Client: The target is a biotin/lipoyl attachment domain-containing protein: MEKTAIPLPTLRAVARKMQTAGLSHLALGGKAWSVKMTFAAVPPCVPHADPDRPIVTRPIGAPMPGTLRLRHPLNQQDFVQPGQVVKPDEVLALVQVGPLYLPVTSPVNGTVKTVVIRDGSPVEYDEEIMIIHEDNLA

The starting binder is a nanobody: QLQLVESGGGLVQAGGSMRLSCAASGSSSYYVTGWHRQAPGKQRELVAAIDSRGTNYDDSVKGRFTISRDNTKNTVYLQMNSLKVEDTAVYYCAREDHGYVIQIYWGQGTQVTVSS

In silico complex, binder last:
Amino acid sequence: MEKTAIPLPTLRAVARKMQTAGLSHLALGGKAWSVKMTFAAVPPCVPHADPDRPIVTRPIGAPMPGTLRLRHPLNQQDFVQPGQVVKPDEVLALVQVGPLYLPVTSPVNGTVKTVVIRDGSPVEYDEEIMIIHEDNLA
Amino acid sequence: QLQLVESGGGLVQAGGSMRLSCAASGSSSYYVTGWHRQAPGKQRELVAAIDSRGTNYDDSVKGRFTISRDNTKNTVYLQMNSLKVEDTAVYYCAREDHGYVIQIYWGQGTQVTVSS
């Protein structure tokens, strides 16, 4: 079954409408996800930033509590690194639960921007492991 | 369910060559297979690994060791050339099993002893 998540193109469209309407803050949430969008609209003395550049991010959460493994245990190579292009279903990391390793996969085409959790750290369900910027043309 | 059997170890003089084999029974598919070694009193360390993207070697063995696979025999080989005394260790084969979750299976190990 497909995971229940809001598509990134839909988030991009909402962000554009927020900018057009002059909204500075929006929080969205669903059954298994949440997102916040905030624009810096408050300080009038700040030089003009480019408000048409939406932040297109996809946080990747842990599928289960366990120990995060950023490297494959057999070849000790990182699954991904910041700056790496990824495809849907590409393995980004593992969560170790006892003798088992659960793959953490990308839901989208994109680029890894940040790995938030260190290798070997404990993680909880849906804890943010890394951030992907989607490459899609929304 | 998956069982790995290493063979080919033994005694060899420094500068010599040896080939280790790792045959798997049960499973016919795999994603990552590797060789690790453990010298007495040391931690187990990667030697070489092979997957669909290619091969990976520890720096201490690059140019001397070669990992290869024969999918028709469900067997992975480690060709070790220009052996050094520091290559003395128990060599373990390990394989990732294909499934919804990933399991790592280790062989029992084979002793490689390099004499000077």

Where do they meet?

Consultant: Mainly at a target loop carrying H72, P73, L74 and N75, and at a target strand around Y101 that pairs with the binder's CDR3. Binder residues V32, A94, I104 and W106 gather around target L74. Numbering is sequential along each chain, with no antibody scheme. None of these binders has been made or assayed, so structures and outcomes alike are computed.

Client: Would D97T make the binder hold the target any differently?

Consultant: No, predicted binding is essentially the same. Neither residue at this CDR3 position keeps a steady contact. Elsewhere, binder E96 settles against target H72, while binder D51 loses its hydrogen bond to target N75. The starting design remains the incumbent.

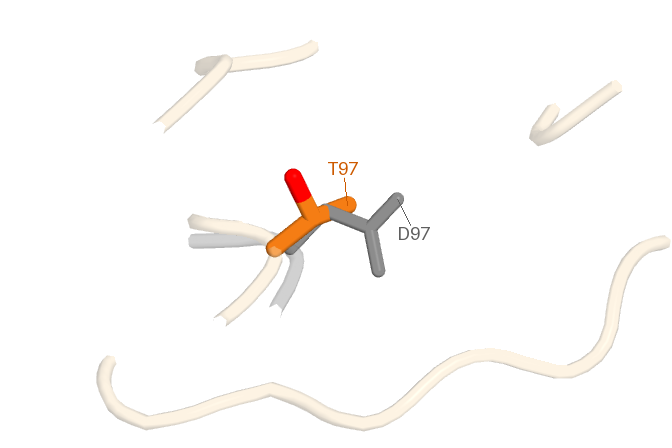
D97T, with the old side chain gray and the new one orange; target residues, blue in close-ups, are too distant to be drawn here. Dashes in these pictures mark polar contacts in a single prediction; a bond that most other predictions lack is treated as absent in the text.

Client: If we make Q103E, do we lose affinity?

Consultant: No, we gain predicted affinity. This CDR3 residue still rests on target L100, but now also forms salt bridges with R12 and R16 on a target helix, so complementary charge is the likely reason. Binder Y100 also gains contact with target M18, Q19 and F39. This candidate becomes the incumbent.

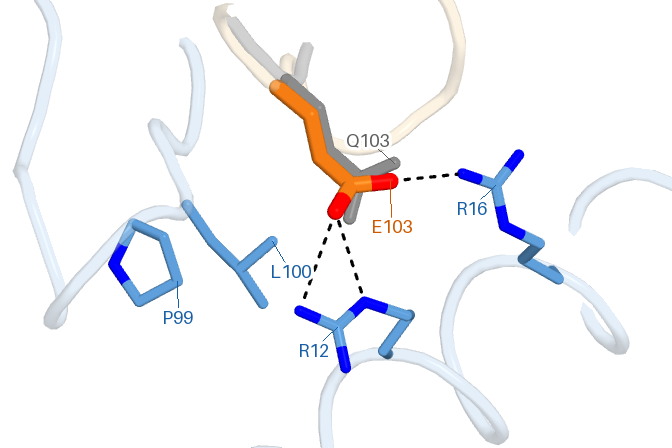
Q103E with target R12, R16, P99 and L100, the old binder laid onto the new pose.

Client: Is D97R a favourable change?

Consultant: No, it is predicted to be unfavourable. In the new incumbent, binder D97 has a salt bridge with target R16. Arginine loses it, and binder E103 loses its own bridge to that residue. A positive side chain is probably unwelcome beside the target's arginines, so D97 stays.

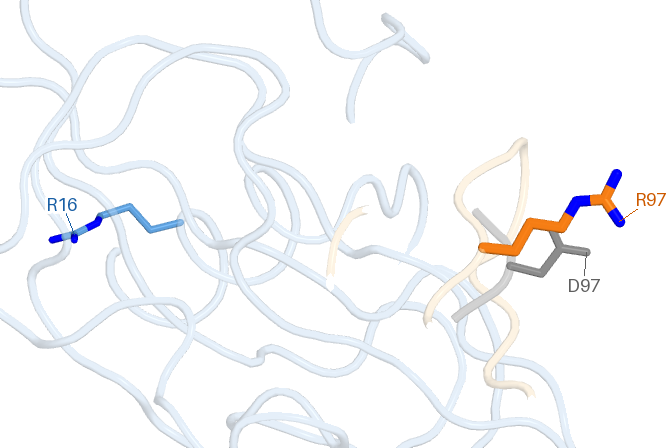
D97R with target R16.

Client: What consequence does I102M have for binding?

Consultant: Essentially none is predicted. Methionine trades contact with target P103 for P73 and L94, while keeping the packing and backbone hydrogen bond with target Y101. That main-chain pairing may be why this CDR3 position accepts either hydrophobic residue. The incumbent keeps I102.

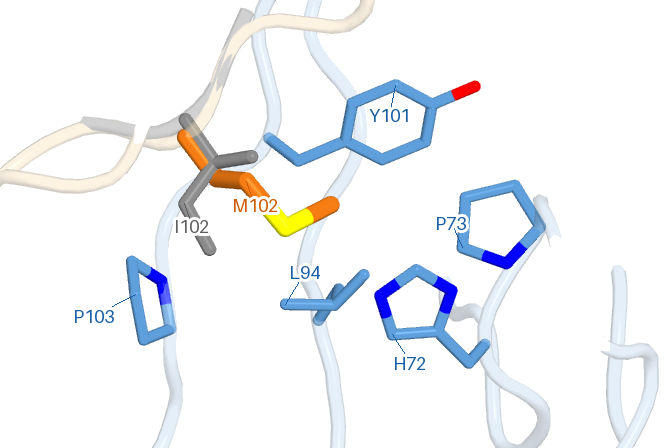
I102M with target H72, P73, L94, Y101 and P103.

Client: Would V32Y bind any differently from the incumbent?

Consultant: Yes, far more weakly in the prediction. This CDR1 valine sits against target H72 and L74, whereas the tyrosine candidate cannot be placed reliably on the target. The ring may be too large, though there is no dependable structure to show it. V32 stays.

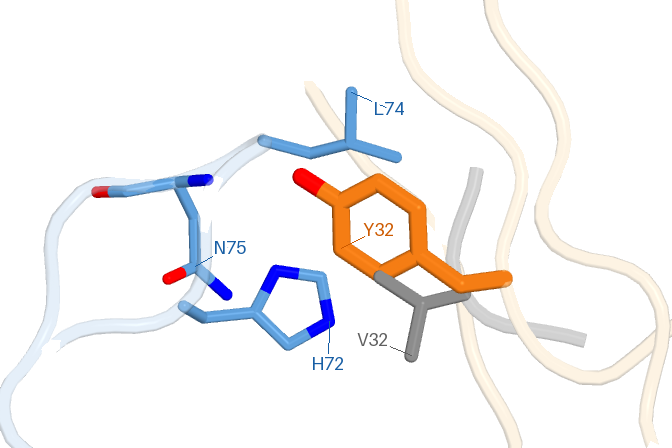
V32Y with target H72, L74 and N75.

Client: Does E96D cost us affinity?

Consultant: No, computed affinity rises. The shorter CDR3 side chain keeps its hydrogen bond to target H72 and also lies against that residue, which suggests a snugger fit. Binder Y31 now reaches target V91, and binder R53 hydrogen bonds to the backbone of target D78. E96D joins Q103E in the incumbent.

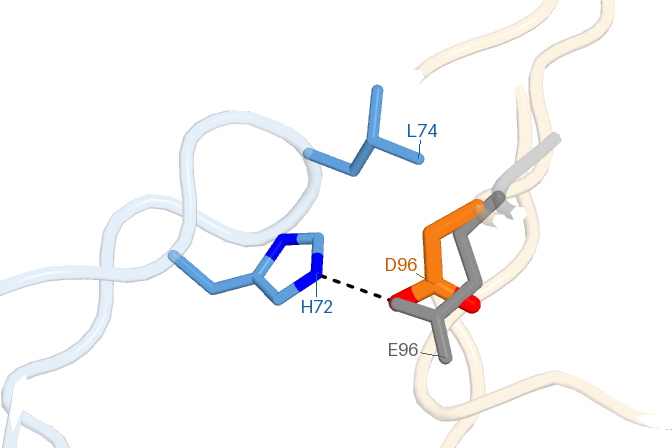
E96D with target H72 and L74.

Client: Could you say whether V32M is favourable?

Consultant: It is strongly unfavourable in the prediction, and is dropped. Methionine touches target H72, L74 and N75, just as valine does, but binder Y31, D51 and R53 lose their respective contacts with target V91, N75 and D78. Fitting the longer chain may displace these neighbours.

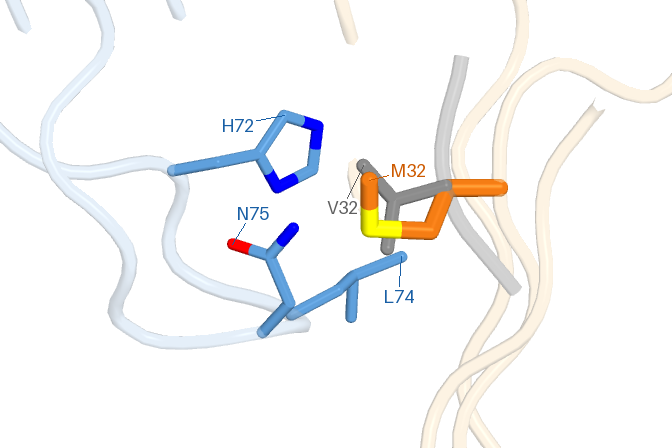
V32M with target H72, L74 and N75.

Client: What does G99A do to binding?

Consultant: Modelled binding becomes weaker. This CDR3 glycine only grazes target Q19 and P103, and alanine grazes just Q19. Next door, binder Y100 loses a hydrogen bond to the backbone of target L23, and binder Y31 and R53 lose their contacts too. Glycine may permit a loop shape that alanine resists, and it stays.

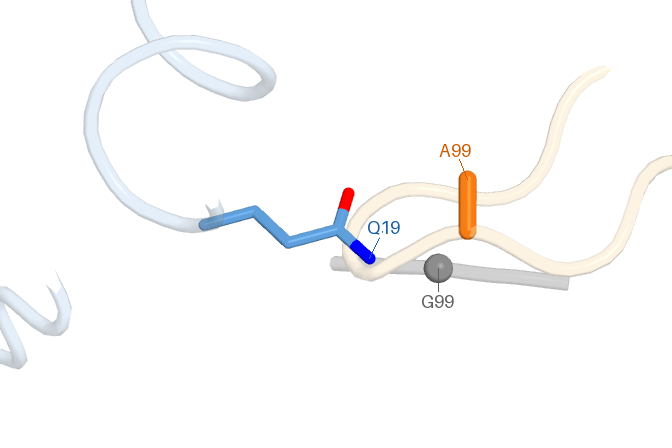
G99A with target Q19.

Client: Would A94P alter how well the binder holds on?

Consultant: Yes, it is expected to bind more weakly. Both residues, at the base of CDR3, touch target L74, so the contacts do not explain the result. Proline's rigid ring and missing backbone NH might disturb the binder's own strand. The incumbent keeps A94.

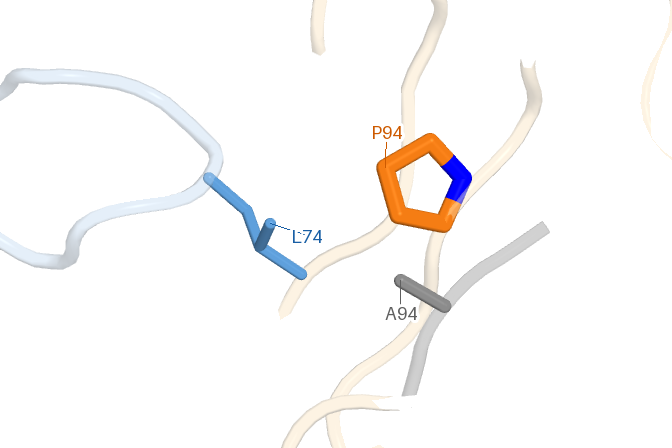
A94P with target L74.

Client: If we make R53Y, do we lose affinity?

Consultant: Yes, predicted affinity falls. This CDR2 arginine hydrogen bonds to the backbone of target D78, while tyrosine finds no lasting partner. Binder Y31, D51 and D97 also lose interactions with target V91, N75 and R16, respectively. Arginine's long reach may steady the wider interface, and it is retained.

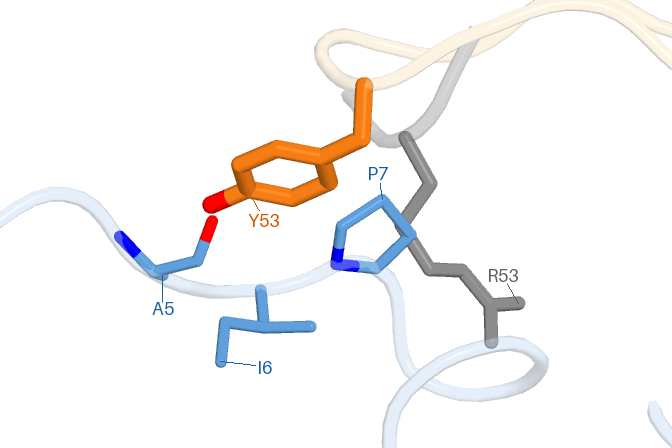
R53Y with target A5, I6 and P7, the old binder laid onto the new pose.

Client: Is V32D favourable for binding?

Consultant: No, predicted binding is far weaker, so valine remains. Its packing against target H72, L74 and N75 gives way to faint contact with H72 and L74, and binder Y31, R53 and N56 each lose an interaction. Burying a charge beside a leucine is probably costly.

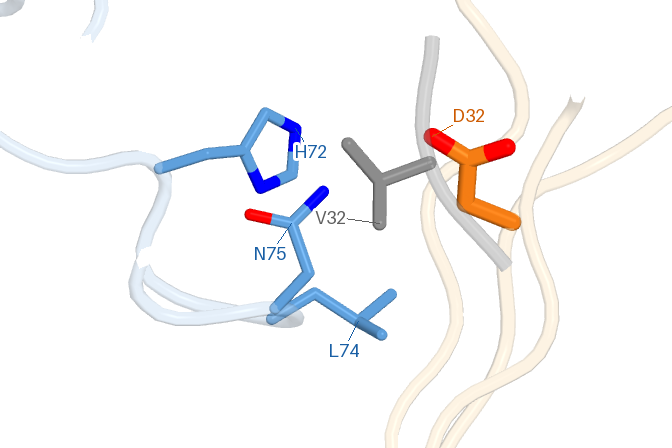
V32D with target H72, L74 and N75.

Client: What is the consequence of R95Y?

Consultant: Binding is predicted to weaken. Either residue at this CDR3 position only brushes target L74, yet binder Y31 leaves target V91 and binder D97 loses its salt bridge with target R16. The effect looks indirect, perhaps through loop shape. R95 stays.

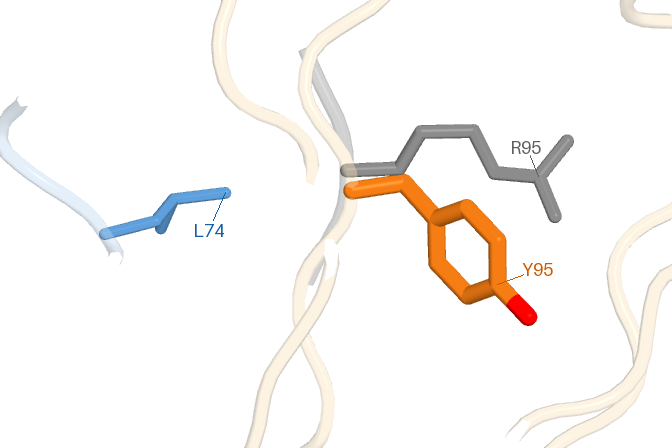
R95Y with target L74.

Client: Would E103Q bind any differently from the incumbent?

Consultant: Yes, more weakly by prediction. Restoring glutamine keeps contact with target L100 but removes the salt bridge with target R12. Binder D97 also loses its bridge to target R16, and binder Y100 loses interactions with target M18 and Q19. This supports the idea that the charge secures CDR3 against the helix, and E103 is kept.

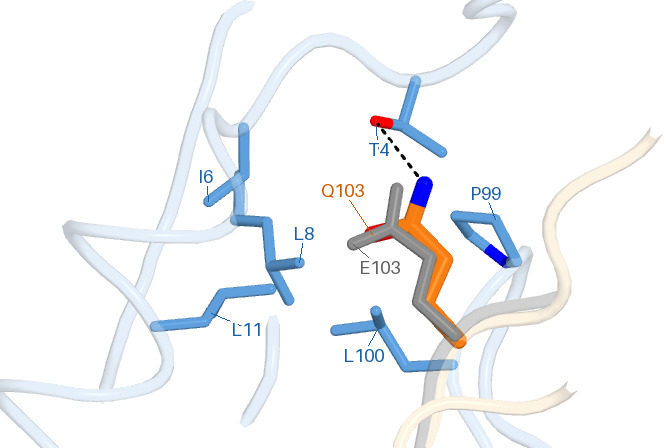
E103Q with target T4, I6, L8, L11, P99 and L100, the old binder laid onto the new pose.

Client: Do we give up affinity with I104N?

Consultant: Yes, predicted affinity falls steeply. This CDR3 isoleucine lies against target P73, L74 and Y101, spanning loop and strand. With asparagine, no trustworthy arrangement of the complex emerges. A polar amide probably suits that hydrophobic patch poorly, so I104 stays.

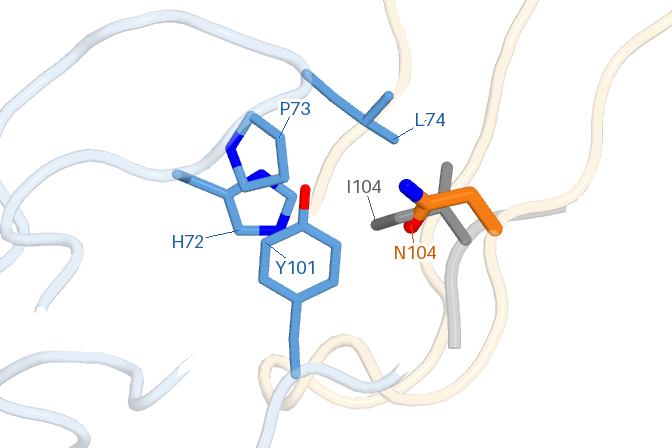
I104N with target H72, P73, L74 and Y101.

Client: Does V101F count as a favourable change?

Consultant: It is predicted to be neutral. At this CDR3 position, phenylalanine keeps contact with target L100 and exchanges target A15 for Y101 and L102. Meanwhile, binder D97 loses its bridge to target R16, and binder Y100 lets go of target Q19. Gains on the strand may offset losses on the helix. The incumbent keeps V101.

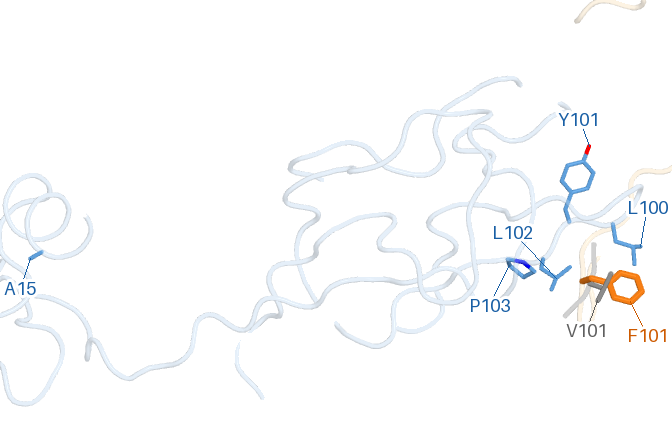
V101F with target A15, L100, Y101, L102 and P103.

Client: How does H98F affect binding?

Consultant: Predicted binding becomes stronger. The CDR3 histidine has no regular partner, whereas phenylalanine rests on target V91, and binder Y31 gains contact with target F79. The nonpolar ring plausibly extends the hydrophobic interface. H98F is carried into the incumbent.

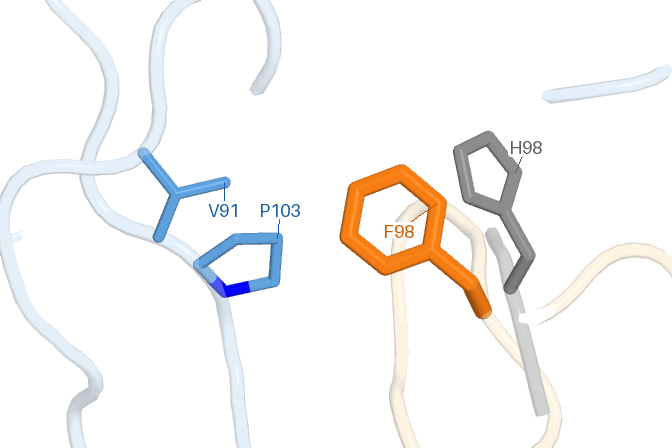
H98F with target V91 and P103.

Client: Would V32N leave binding any different?

Consultant: Yes, it is predicted to be far weaker, and the change is dropped. Asparagine hydrogen bonds to target H72 and N75 and still touches L74, while binder L46 gains contact with target N75. However, binder Y31 loses target F79 and V91, and binder N56 shifts its hydrogen bond to the backbone of target N75. The new bonds may not repay the cost of taking an amide out of water.

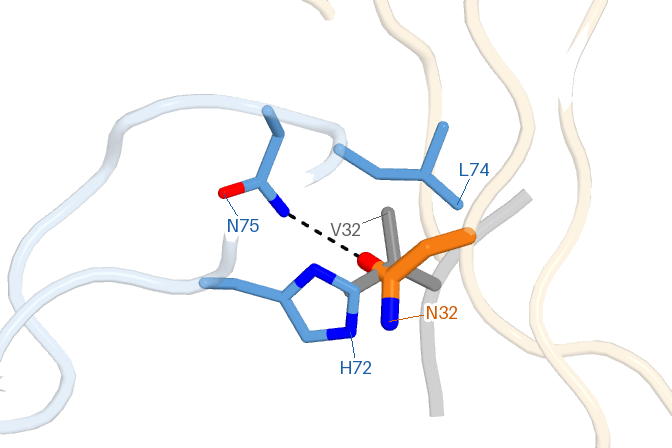
V32N with target H72, L74 and N75.

Client: Which design comes out best overall?

Consultant: The one carrying E96D+H98F+Q103E. It is predicted to bind far better than the start, although confidence in its modelled interface is only moderate.

Its sequence is: QLQLVESGGGLVQAGGSMRLSCAASGSSSYYVTGWHRQAPGKQRELVAAIDSRGTNYDDSVKGRFTISRDNTKNTVYLQMNSLKVEDTAVYYCARDDFGYVIEIYWGQGTQVTVSS

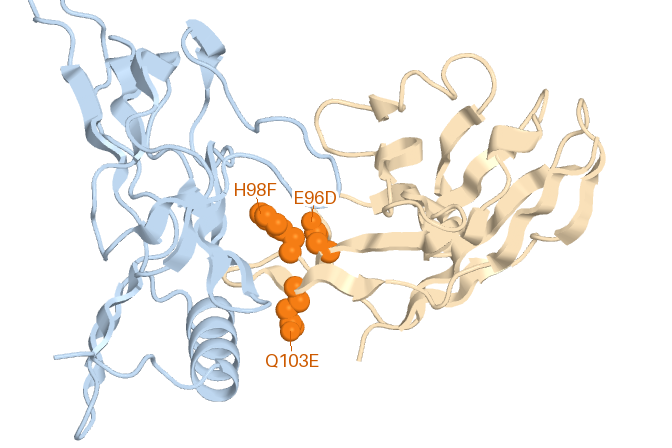
The whole final complex, with the target pale blue, the binder pale orange and the side chains of E96D+H98F+Q103E as orange spheres.

Client: So what does this target want from a binder?

Consultant: The predictions favour close packing around target L74, supplied by binder V32, H36, A94, I104 and W106. Binder position 32 appears to need a compact, nonpolar side chain, since aromatic, longer, charged and polar replacements all fare far worse. Nearby, they favour a short acid at binder 96 for target H72, with hydrogen bonds from binder D51 and N56 to target N75, and from binder R53 to target D78.

Toward the helix, they favour acidic binder residues at 103 and 97, facing target R12 and R16, with binder Y100 against target M18 and Q19. Along the target strand, binder 101 and 102 tolerate the hydrophobic alternatives tried, and phenylalanine at binder 98 adds useful packing on target V91.

They argue against a polar residue at binder 104, arginine at 97, proline at 94 and tyrosine at 53. They also favour keeping binder G99 and R95, which hardly touch the target but may shape the loop that does.